Substitutions in a minibinder against endoribonuclease YbeY

The surface covered by the binder lay mostly near the N-terminus of endoribonuclease YbeY from Chloroflexota. It comprised an arginine-rich strand, the neighbouring helix and their adjoining loops, together with part of a helix near the C-terminus. All structures and effects on binding were computed rather than measured.

Target sequence: MSRDAGPRARVTRQRRGGVSITSTELAALVVRALRTSDAPPYGEVALTLVDDATIATLNKTHMGKRGPTDVLSFPLLDPHEYPARPGVRRAARPRRRAVRSPKTGASVPLGDIVISVDRAIEQAREGRGGTDGETQHSVADEVRLLAVHGALHLCGWDHATATSQAAMWREQERILRAHTAAMKRAAAAKK

Starting binder sequence: MAERVFEFRRGRYVYLLIVDGDVVMWGLYPADSDDGDAYVYSIDVREAIELGLLPRDFRPERR

Co-folded model of the target and the binder:
Amino acid sequence: MSRDAGPRARVTRQRRGGVSITSTELAALVVRALRTSDAPPYGEVALTLVDDATIATLNKTHMGKRGPTDVLSFPLLDPHEYPARPGVRRAARPRRRAVRSPKTGASVPLGDIVISVDRAIEQAREGRGGTDGETQHSVADEVRLLAVHGALHLCGWDHATATSQAAMWREQERILRAHTAAMKRAAAAKK
Amino acid sequence: MAERVFEFRRGRYVYLLIVDGDVVMWGLYPADSDDGDAYVYSIDVREAIELGLLPRDFRPERR
């Protein structure tokens, strides 16, 4: 089996239940985000679904902030491995020679995404304003959004300026729309 | 060119394939049990045919 066509993703559920989306669908969404964000073909992302207590500990330990958050991203690949993103500033630094031809079966860790299912449930219950008016936003829809958001952060996107925020948000919407269309086609194709 | 998506059961597993030109993103999950971990890989159409994931006469749509 060749894995040279694109990146890959792994999903682990430390927090079980609470969201009606398969780990395979979620991993496919992450791979889509990685492909459109120029991730190297041997790159791998790990996404973990956790509870509020777990993500609060990570948030404090790694970000110095109190309380839970909805998603954390831990990039491992040097941002210079990616194209410059609109509105994102990068320091000019020499880097080690990029790995271009890993051995068969090898992967390059791109980073980790951690999502709190508990925060996604609360945000869906609150009718979080992902759309105008009284629009329903399922827990699964929230988890999809957070996964794409986390994946884009791993690939050199940010939202620190108005330009970078608009560009990142537009890319998120494009990815989610394509994913939704693919899932609708999968549902329609079942016999 | 639109993606083609296949989801089918084979034994105890459900396979998900998303085909975009020559690229196939694919993974599987148990049909009737808890899906604890999952991987999705990217391969090309030729390899997907060799693995039996796509039929031997599979043709990409017009590029």
């Amino acid at each position: 089996m060749s894995r040279d066509a694109g990146p890959r993703a792994r999903v682990t559920r430390q927090r079980r239940g609470g969201v009606s989306i398969t780990s395979t669908e979620l991993a496919a969404l992450v791979v889509r985000a990685l492909r459109t964000s120029d991730a190297p073909p041997y790159g791998e992302v790990a996404l973990t679904l956790v509870d509020d207590a777990t993500i609060a500990t990570l948030n404090k330990t790694h970000m110095g902030k109190r309380g839970p958050t909805d998603v954390l991203s831990f990039p491992l690949l040097d941002p210079h491995e990616y194209p410059a993103r609109p509105g994102v500033r990068r320091a000019a630094r020499p880097r080690r020679r990029a790995v271009r031809s890993p051995k068969t079966g090898a992967s390059v860790p791109l980073g980790d995404i951690v999502i709190s299912v508990d925060r996604a449930i609360e945000q869906a219950r609150e009718g979080r304003g992902g759309t105008d008016g009284e629009t329903q936003h399922s827990v699964a829809d929230e988890v999809r959004l957070l996964a794409v958001h986390g994946a884009l952060h791993l690939c050199g996107w940010d939202h620190a300026t108005a330009t970078s925020q608009a560009a990142m948000w537009r890319e998120q919407e494009r990815i989610l729309r394509a994913h939704t269309a693919a899932m609708k086609r999968a549902a329609a194709a079942k016999k | 060119m639109a993606e083609r998506v296949f989801e089918f059961r084979r034994g105890r597993y459900v396979y998900l394939l998303i085909v975009d030109g020559d690229v196939v993103m694919w993974g599987l999950y148990p049909a009737d049990s808890d899906d604890g971990d999952a991987y999705v890989y990217s391969i090309d159409v030729r390899e997907a045919i060799e693995l039996g994931l796509l039929p031997r006469d599979f043709r990409p749509e017009r590029r």

The 63-residue binder paired its fourth strand with the target's strand, through backbone hydrogen bonds from Ala38 and Val40 to target Val11 and Ala9, respectively. Side chains from the binder's sheet lay against the target helix that runs through Thr24, Val31 and Arg35, while its first strand reached the C-terminal helix. Each variant was compared with the current lead, initially this starting design.

Round 1 changed glycine 27 to glutamine in the binder's third strand, and the variant ranked far worse. Glycine had only grazed target Thr24, yet with glutamine the binder could not be placed reliably on the target. Glycine has no side chain, so its sparse contact may have marked a spot with too little room for a long one.

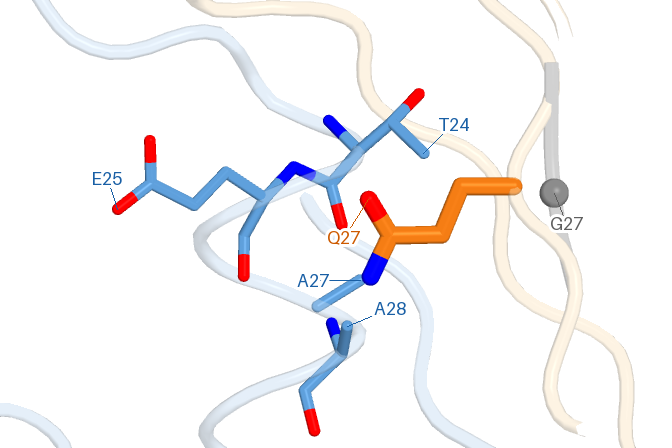
Glycine 27 to glutamine, overlaid on the earlier design's pose, with the old residue in gray, the new side chain in orange and target Thr24, Glu25, Ala27 and Ala28 in blue. Here and below, any dashes link polar atoms that lie close in one sampled model; some don't hold up in repeat predictions, and the text doesn't count them.

In round 2, the substitution of methionine 25 to arginine, on the same strand, ranked much lower than the current lead. Methionine had rested against target Val31 and Arg32, whereas the arginine variant had no dependable binding arrangement. A positive charge was probably a poor match for a nonpolar valine flanked by target arginines.

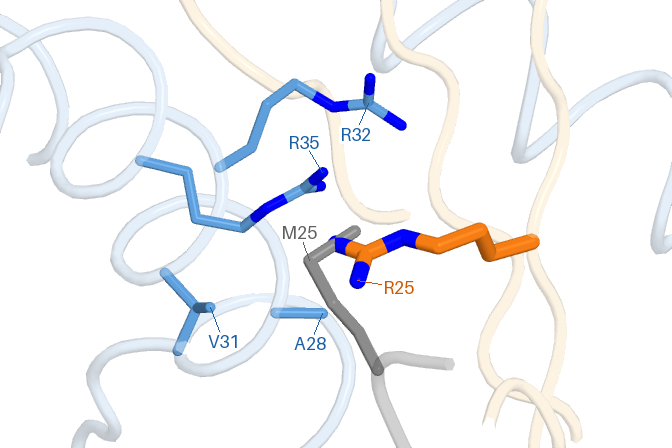
Methionine 25 to arginine, overlaid on the earlier design's pose, with target Ala28, Val31, Arg32 and Arg35.

Round 3 took aspartate 37 to arginine in the loop before the binder's fourth strand, and the modelled interface deteriorated sharply. Aspartate had lain against target Thr12, and after the change the binder's position was uncertain. Reversing the charge beside a target strand bearing Arg10 and Arg13 may have turned attraction into repulsion.

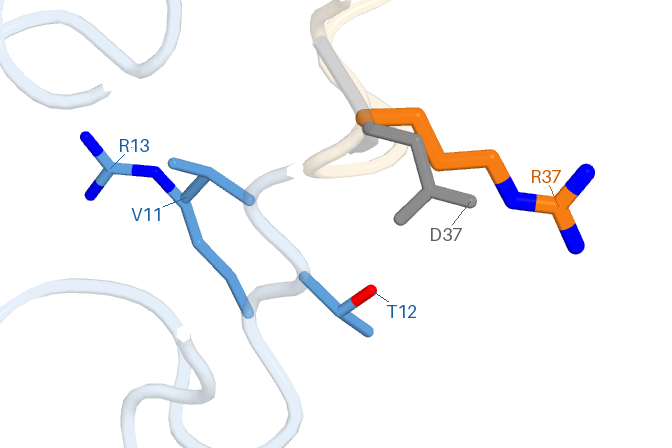
Aspartate 37 to arginine, with target Val11, Thr12 and Arg13.

Round 4 combined glutamate 3 to methionine, near the binder's N-terminus, with valine 40 to phenylalanine in its fourth strand. The pair ranked far worse. Glutamate had formed a salt bridge with target Arg32, and valine had nestled among target Thr24, Ala27, Ala28 and Val31. No trustworthy complex emerged for the variant. Loss of the charge pair, crowding by the aromatic ring or both could have been responsible.

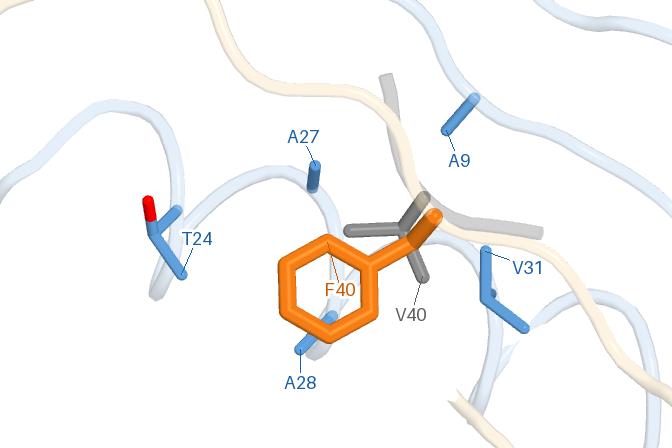
Valine 40 to phenylalanine, with target Ala9, Thr24, Ala27, Ala28 and Val31.

The single substitution of valine 40 to tryptophan in round 5 also ranked far lower, leaving the starting design as the current lead. Valine had touched the target helix while its backbone bonded to target Ala9, but tryptophan gave no reliable placement. Its large ring system probably could not fit against the helix while the strands stayed paired.

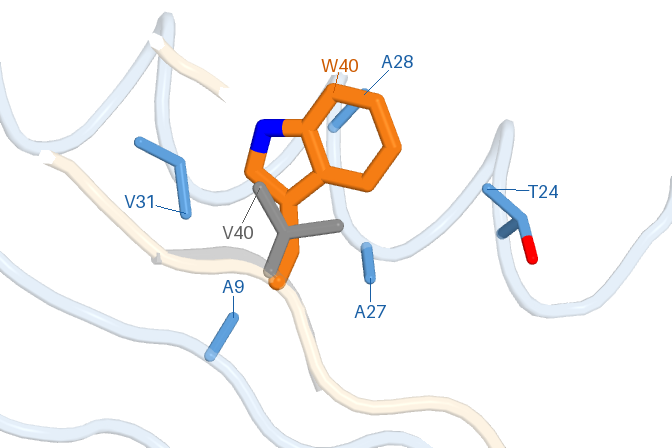
Valine 40 to tryptophan, with target Ala9, Thr24, Ala27, Ala28 and Val31.

Round 6 changed leucine 28 to arginine in the binder's third strand. This variant ranked far better and became the current lead. Leucine had made a backbone hydrogen bond to target Thr24, whereas arginine only brushed that residue in this model, so the contacts did not explain the gain. One possibility is that a charged side chain suited the binder's own surface better than a hydrophobic one.

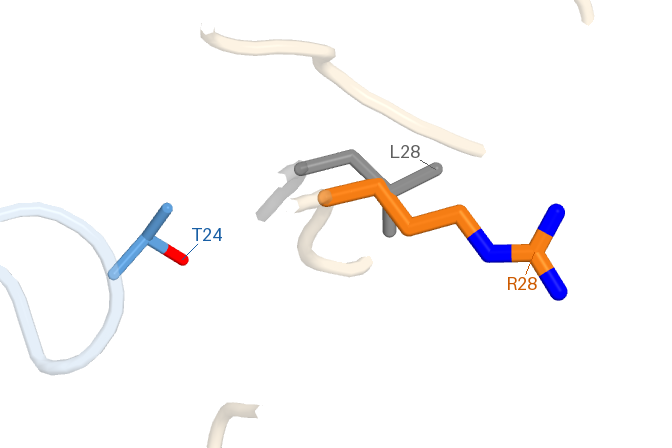
Leucine 28 to arginine, with target Thr24.

With aspartate 44 to threonine in the binder's fourth strand, the modelled interface improved in round 7, and the substitution was carried forward. Both residues made only marginal contact with target Ala5, although binder Tyr41 now reached target Met1. Threonine generally favors strands more than aspartate does, so it may have steadied the pairing strand. The direct contacts offered little explanation.

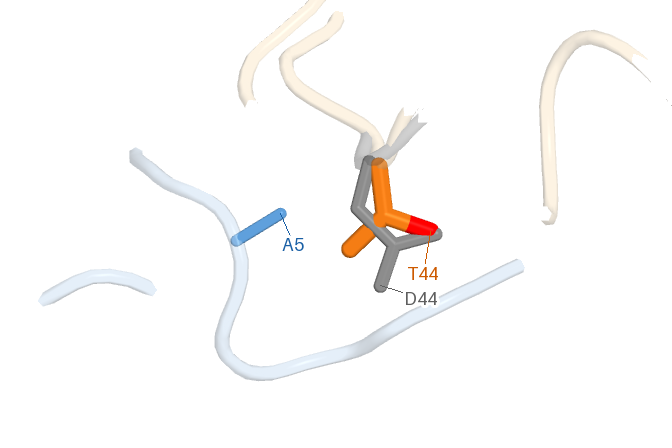
Aspartate 44 to threonine, with target Ala5.

Round 8 paired aspartate 37 to serine with alanine 38 to arginine, where the binder's loop entered its fourth strand, and ranked far worse than the current lead. Serine lost aspartate's contact with target Thr12 and its hydrogen bond to the backbone of target Arg13. Arginine kept the backbone pairing with target Val11 but gave up alanine's fit against target Ser23 and Thr24. Binder Asp35 also lost contacts with target Arg13 and Gly17, suggesting a wider disturbance of the loop. Neither substitution could be blamed alone.

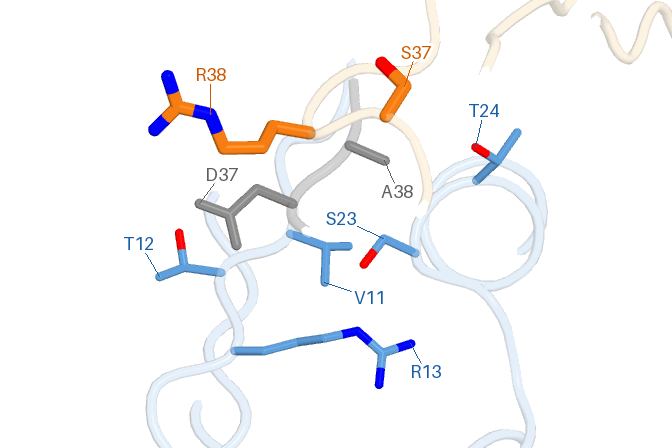
Aspartate 37 to serine and alanine 38 to arginine, with target Val11, Thr12, Arg13, Ser23 and Thr24.

In round 9, valine 40 to isoleucine in the fourth strand ranked lower. Isoleucine preserved the backbone bond to target Ala9 and the contacts with target Ala27, Ala28 and Val31, but no longer met Thr24. Other contacts shifted both ways: binder Asp20 gained a salt bridge with target Arg35, for example, while binder Met25 parted from target Arg32. Together with the aromatic variants, this suggested a space that fitted valine closely, where even one more carbon carried a cost.

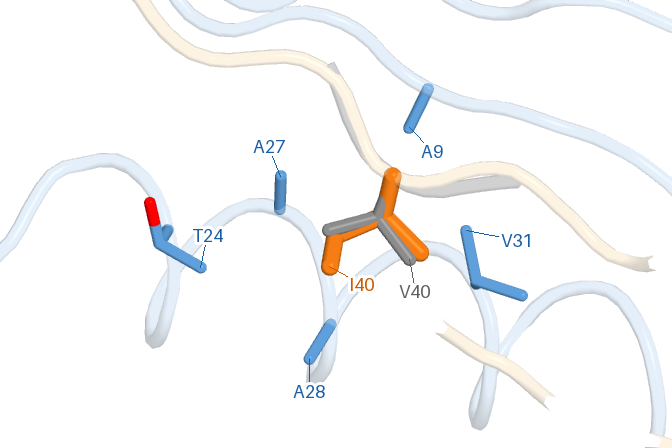
Valine 40 to isoleucine, with target Ala9, Thr24, Ala27, Ala28 and Val31.

Round 10 changed valine 5 to tyrosine in the binder's first strand, and the modelled interface deteriorated greatly. Valine had sat against Ala182, Arg185 and Ala186 of the target's C-terminal helix, of which tyrosine retained only Ala186. This alanine-rich face probably accommodated a compact hydrophobic side chain more readily than a long aromatic one.

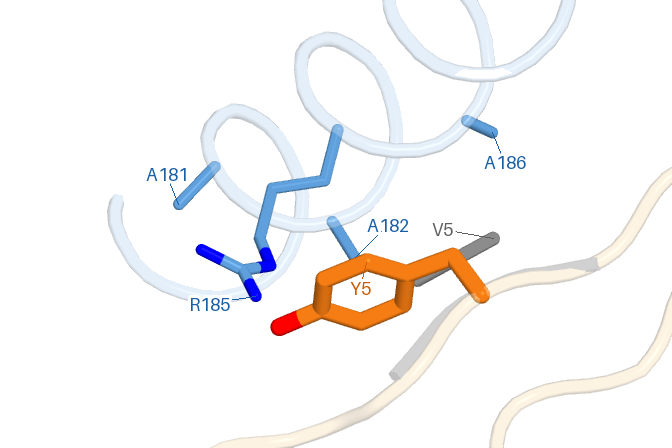
Valine 5 to tyrosine, with target Ala181, Ala182, Arg185 and Ala186.

Tyrosine 39 to arginine, in the fourth strand, left the ranking essentially unchanged in round 11 and was not kept. Tyrosine had lain along target Arg10 and hydrogen-bonded to it. Arginine still touched Arg10 and added a salt bridge with target Glu44, but it also brought its positive charge close to that of Arg10. The attraction and repulsion may have roughly cancelled.

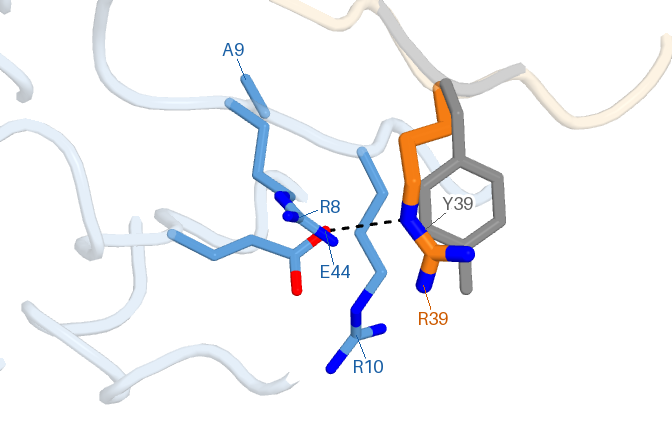
Tyrosine 39 to arginine, with target Arg8, Ala9, Arg10 and Glu44.

Round 12 combined glycine 36 to threonine in the loop with alanine 38 to serine in the fourth strand. The variant ranked higher and became the current lead. Threonine kept glycine's backbone hydrogen bond to target Ser23. Serine preserved the pairing with target Val11 and the fit against target Ser23 and Thr24, and added a hydrogen bond to Thr24. Elsewhere, binder Asp20 gained a salt bridge with target Arg35, while contacts with target Ser2, Arg32 and Lys190 were lost. A small hydroxyl side chain plausibly suited this polar end of the helix, but neither substitution was tested alone.

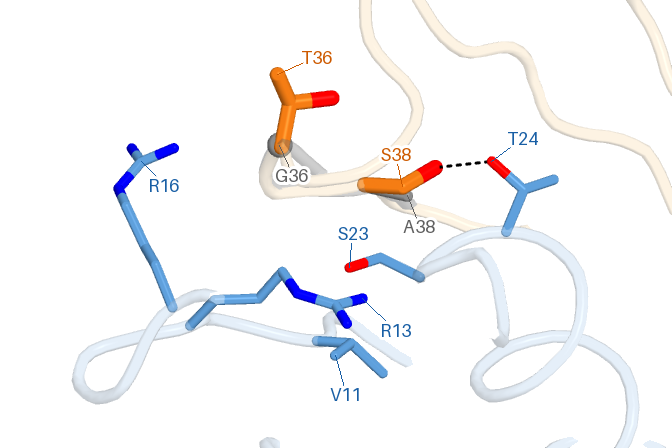
Glycine 36 to threonine and alanine 38 to serine, with target Val11, Arg13, Arg16, Ser23 and Thr24.

In round 13, tyrosine 39 to glutamine ranked about level with the current lead, which stayed in place. Glutamine maintained contact with target Arg10 but lacked tyrosine's hydrogen bond to it. Neither that bond nor the aromatic ring therefore appeared essential at this strand position.

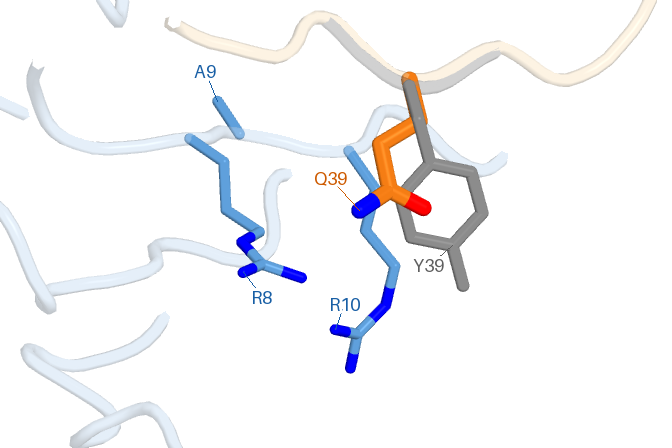
Tyrosine 39 to glutamine, with target Arg8, Ala9 and Arg10.

Round 14 joined aspartate 35 to glutamine, in the binder's loop, with tyrosine 39 to arginine. The ranking hardly moved, and neither was retained. Aspartate had formed a salt bridge with target Arg13 and hydrogen bonds with target Arg16 and Gly17. Glutamine lost the salt bridge and the Arg16 contact, but hydrogen-bonded to Arg13 and to the target backbone at Gly17 and Val19. Binder Arg39 again paired with target Glu44 close to target Arg10. Since that substitution had been neutral earlier, the loop seemed to have exchanged its polar contacts for comparable ones.

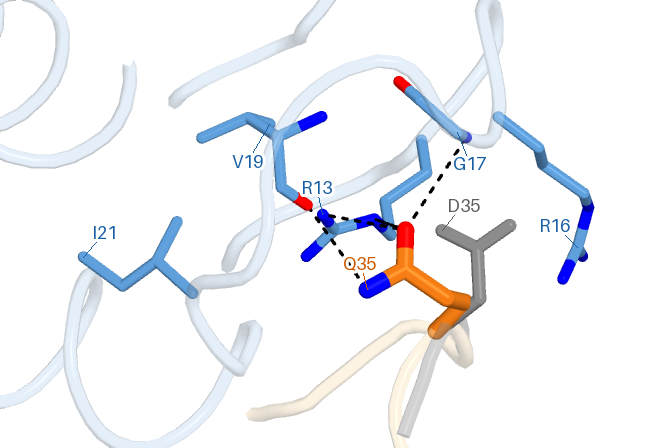
Aspartate 35 to glutamine, with target Arg13, Arg16, Gly17, Val19 and Ile21.

Round 15 took serine 42 to leucine in the fourth strand, and the design ranked worse. Leucine kept serine's contacts with target Ala5 and Gly6 and extended to target Val31 and Arg35, but lost the hydrogen bond to the backbone of target Pro7. The added nonpolar contact apparently did not make up for losing a small polar residue beside the target's loop.

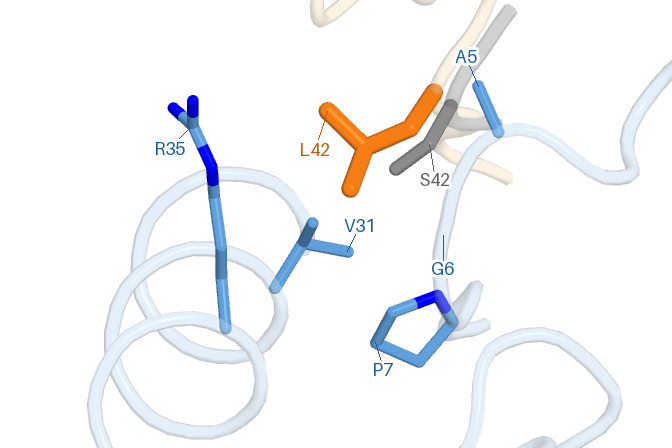
Serine 42 to leucine, with target Ala5, Gly6, Pro7, Val31 and Arg35.

In round 16, tyrosine 29 to asparagine in the third strand ranked about the same and was not adopted. Asparagine touched target Thr22, as tyrosine had, and added a hydrogen bond to target Thr24. The extra bond brought no clear predicted benefit, perhaps because it merely replaced bonds to water.

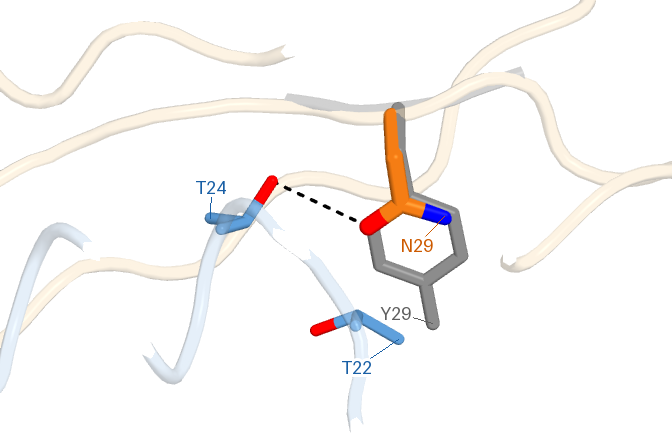
Tyrosine 29 to asparagine, with target Thr22 and Thr24.

Round 17 changed methionine 25 to aspartate in the third strand, and the variant ranked far lower. In the current lead, methionine lay against target Val31 and Arg35, whereas aspartate left the complex without a reliable arrangement despite the nearby positive charges. As arginine had also fared badly here, the position probably depended on nonpolar contact that neither charged residue could replace.

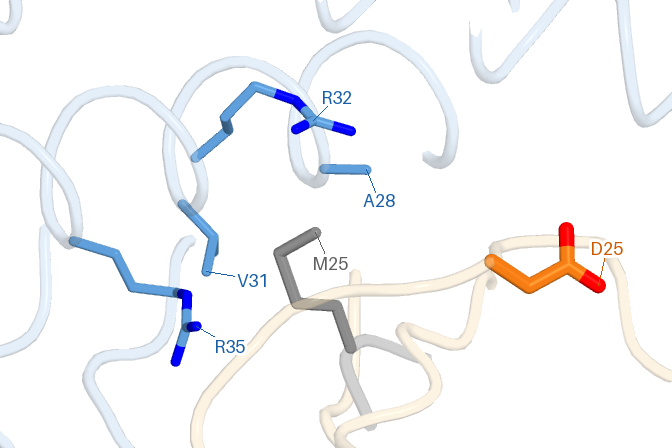
Methionine 25 to aspartate, overlaid on the earlier design's pose, with target Ala28, Val31, Arg32 and Arg35.

The best design overall was the one from round 12, carrying leucine 28 to arginine, glycine 36 to threonine, alanine 38 to serine and aspartate 44 to threonine. It ranked far better than the start, and its interface was predicted with confidence.

Final binder sequence: MAERVFEFRRGRYVYLLIVDGDVVMWGRYPADSDDTDSYVYSITVREAIELGLLPRDFRPERR

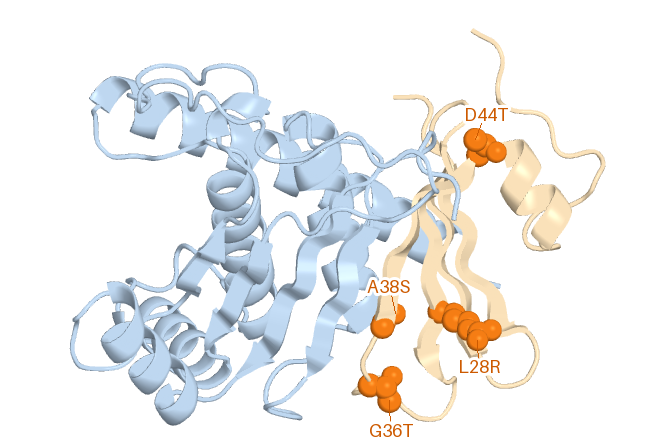
The whole final complex, with the target in pale blue, the binder in pale orange and the side chains that differ from the start as orange spheres.

The predictions favored a binder that paired its fourth strand with target Ala9 and Val11 and presented closely fitting residues to the target helices. On the binder, that meant valine at positions 5 and 40, nonpolar methionine at 25 and glycine at 27. Small polar residues suited the ends of the paired stretch, with Asp37 bonding to the target backbone at Arg13, Ser38 to target Thr24 and Ser42 to the target backbone at Pro7, although Ser38 was only assessed together with Thr36. Binder Arg28 and Thr44 were also favored, for reasons their contacts left unclear, while positions 29, 35 and 39 tolerated the polar alternatives tried. The predictions argued against added bulk at binder positions 5, 27, 40 and 42, a charge of either sign at 25, and arginine at 37 and possibly 38.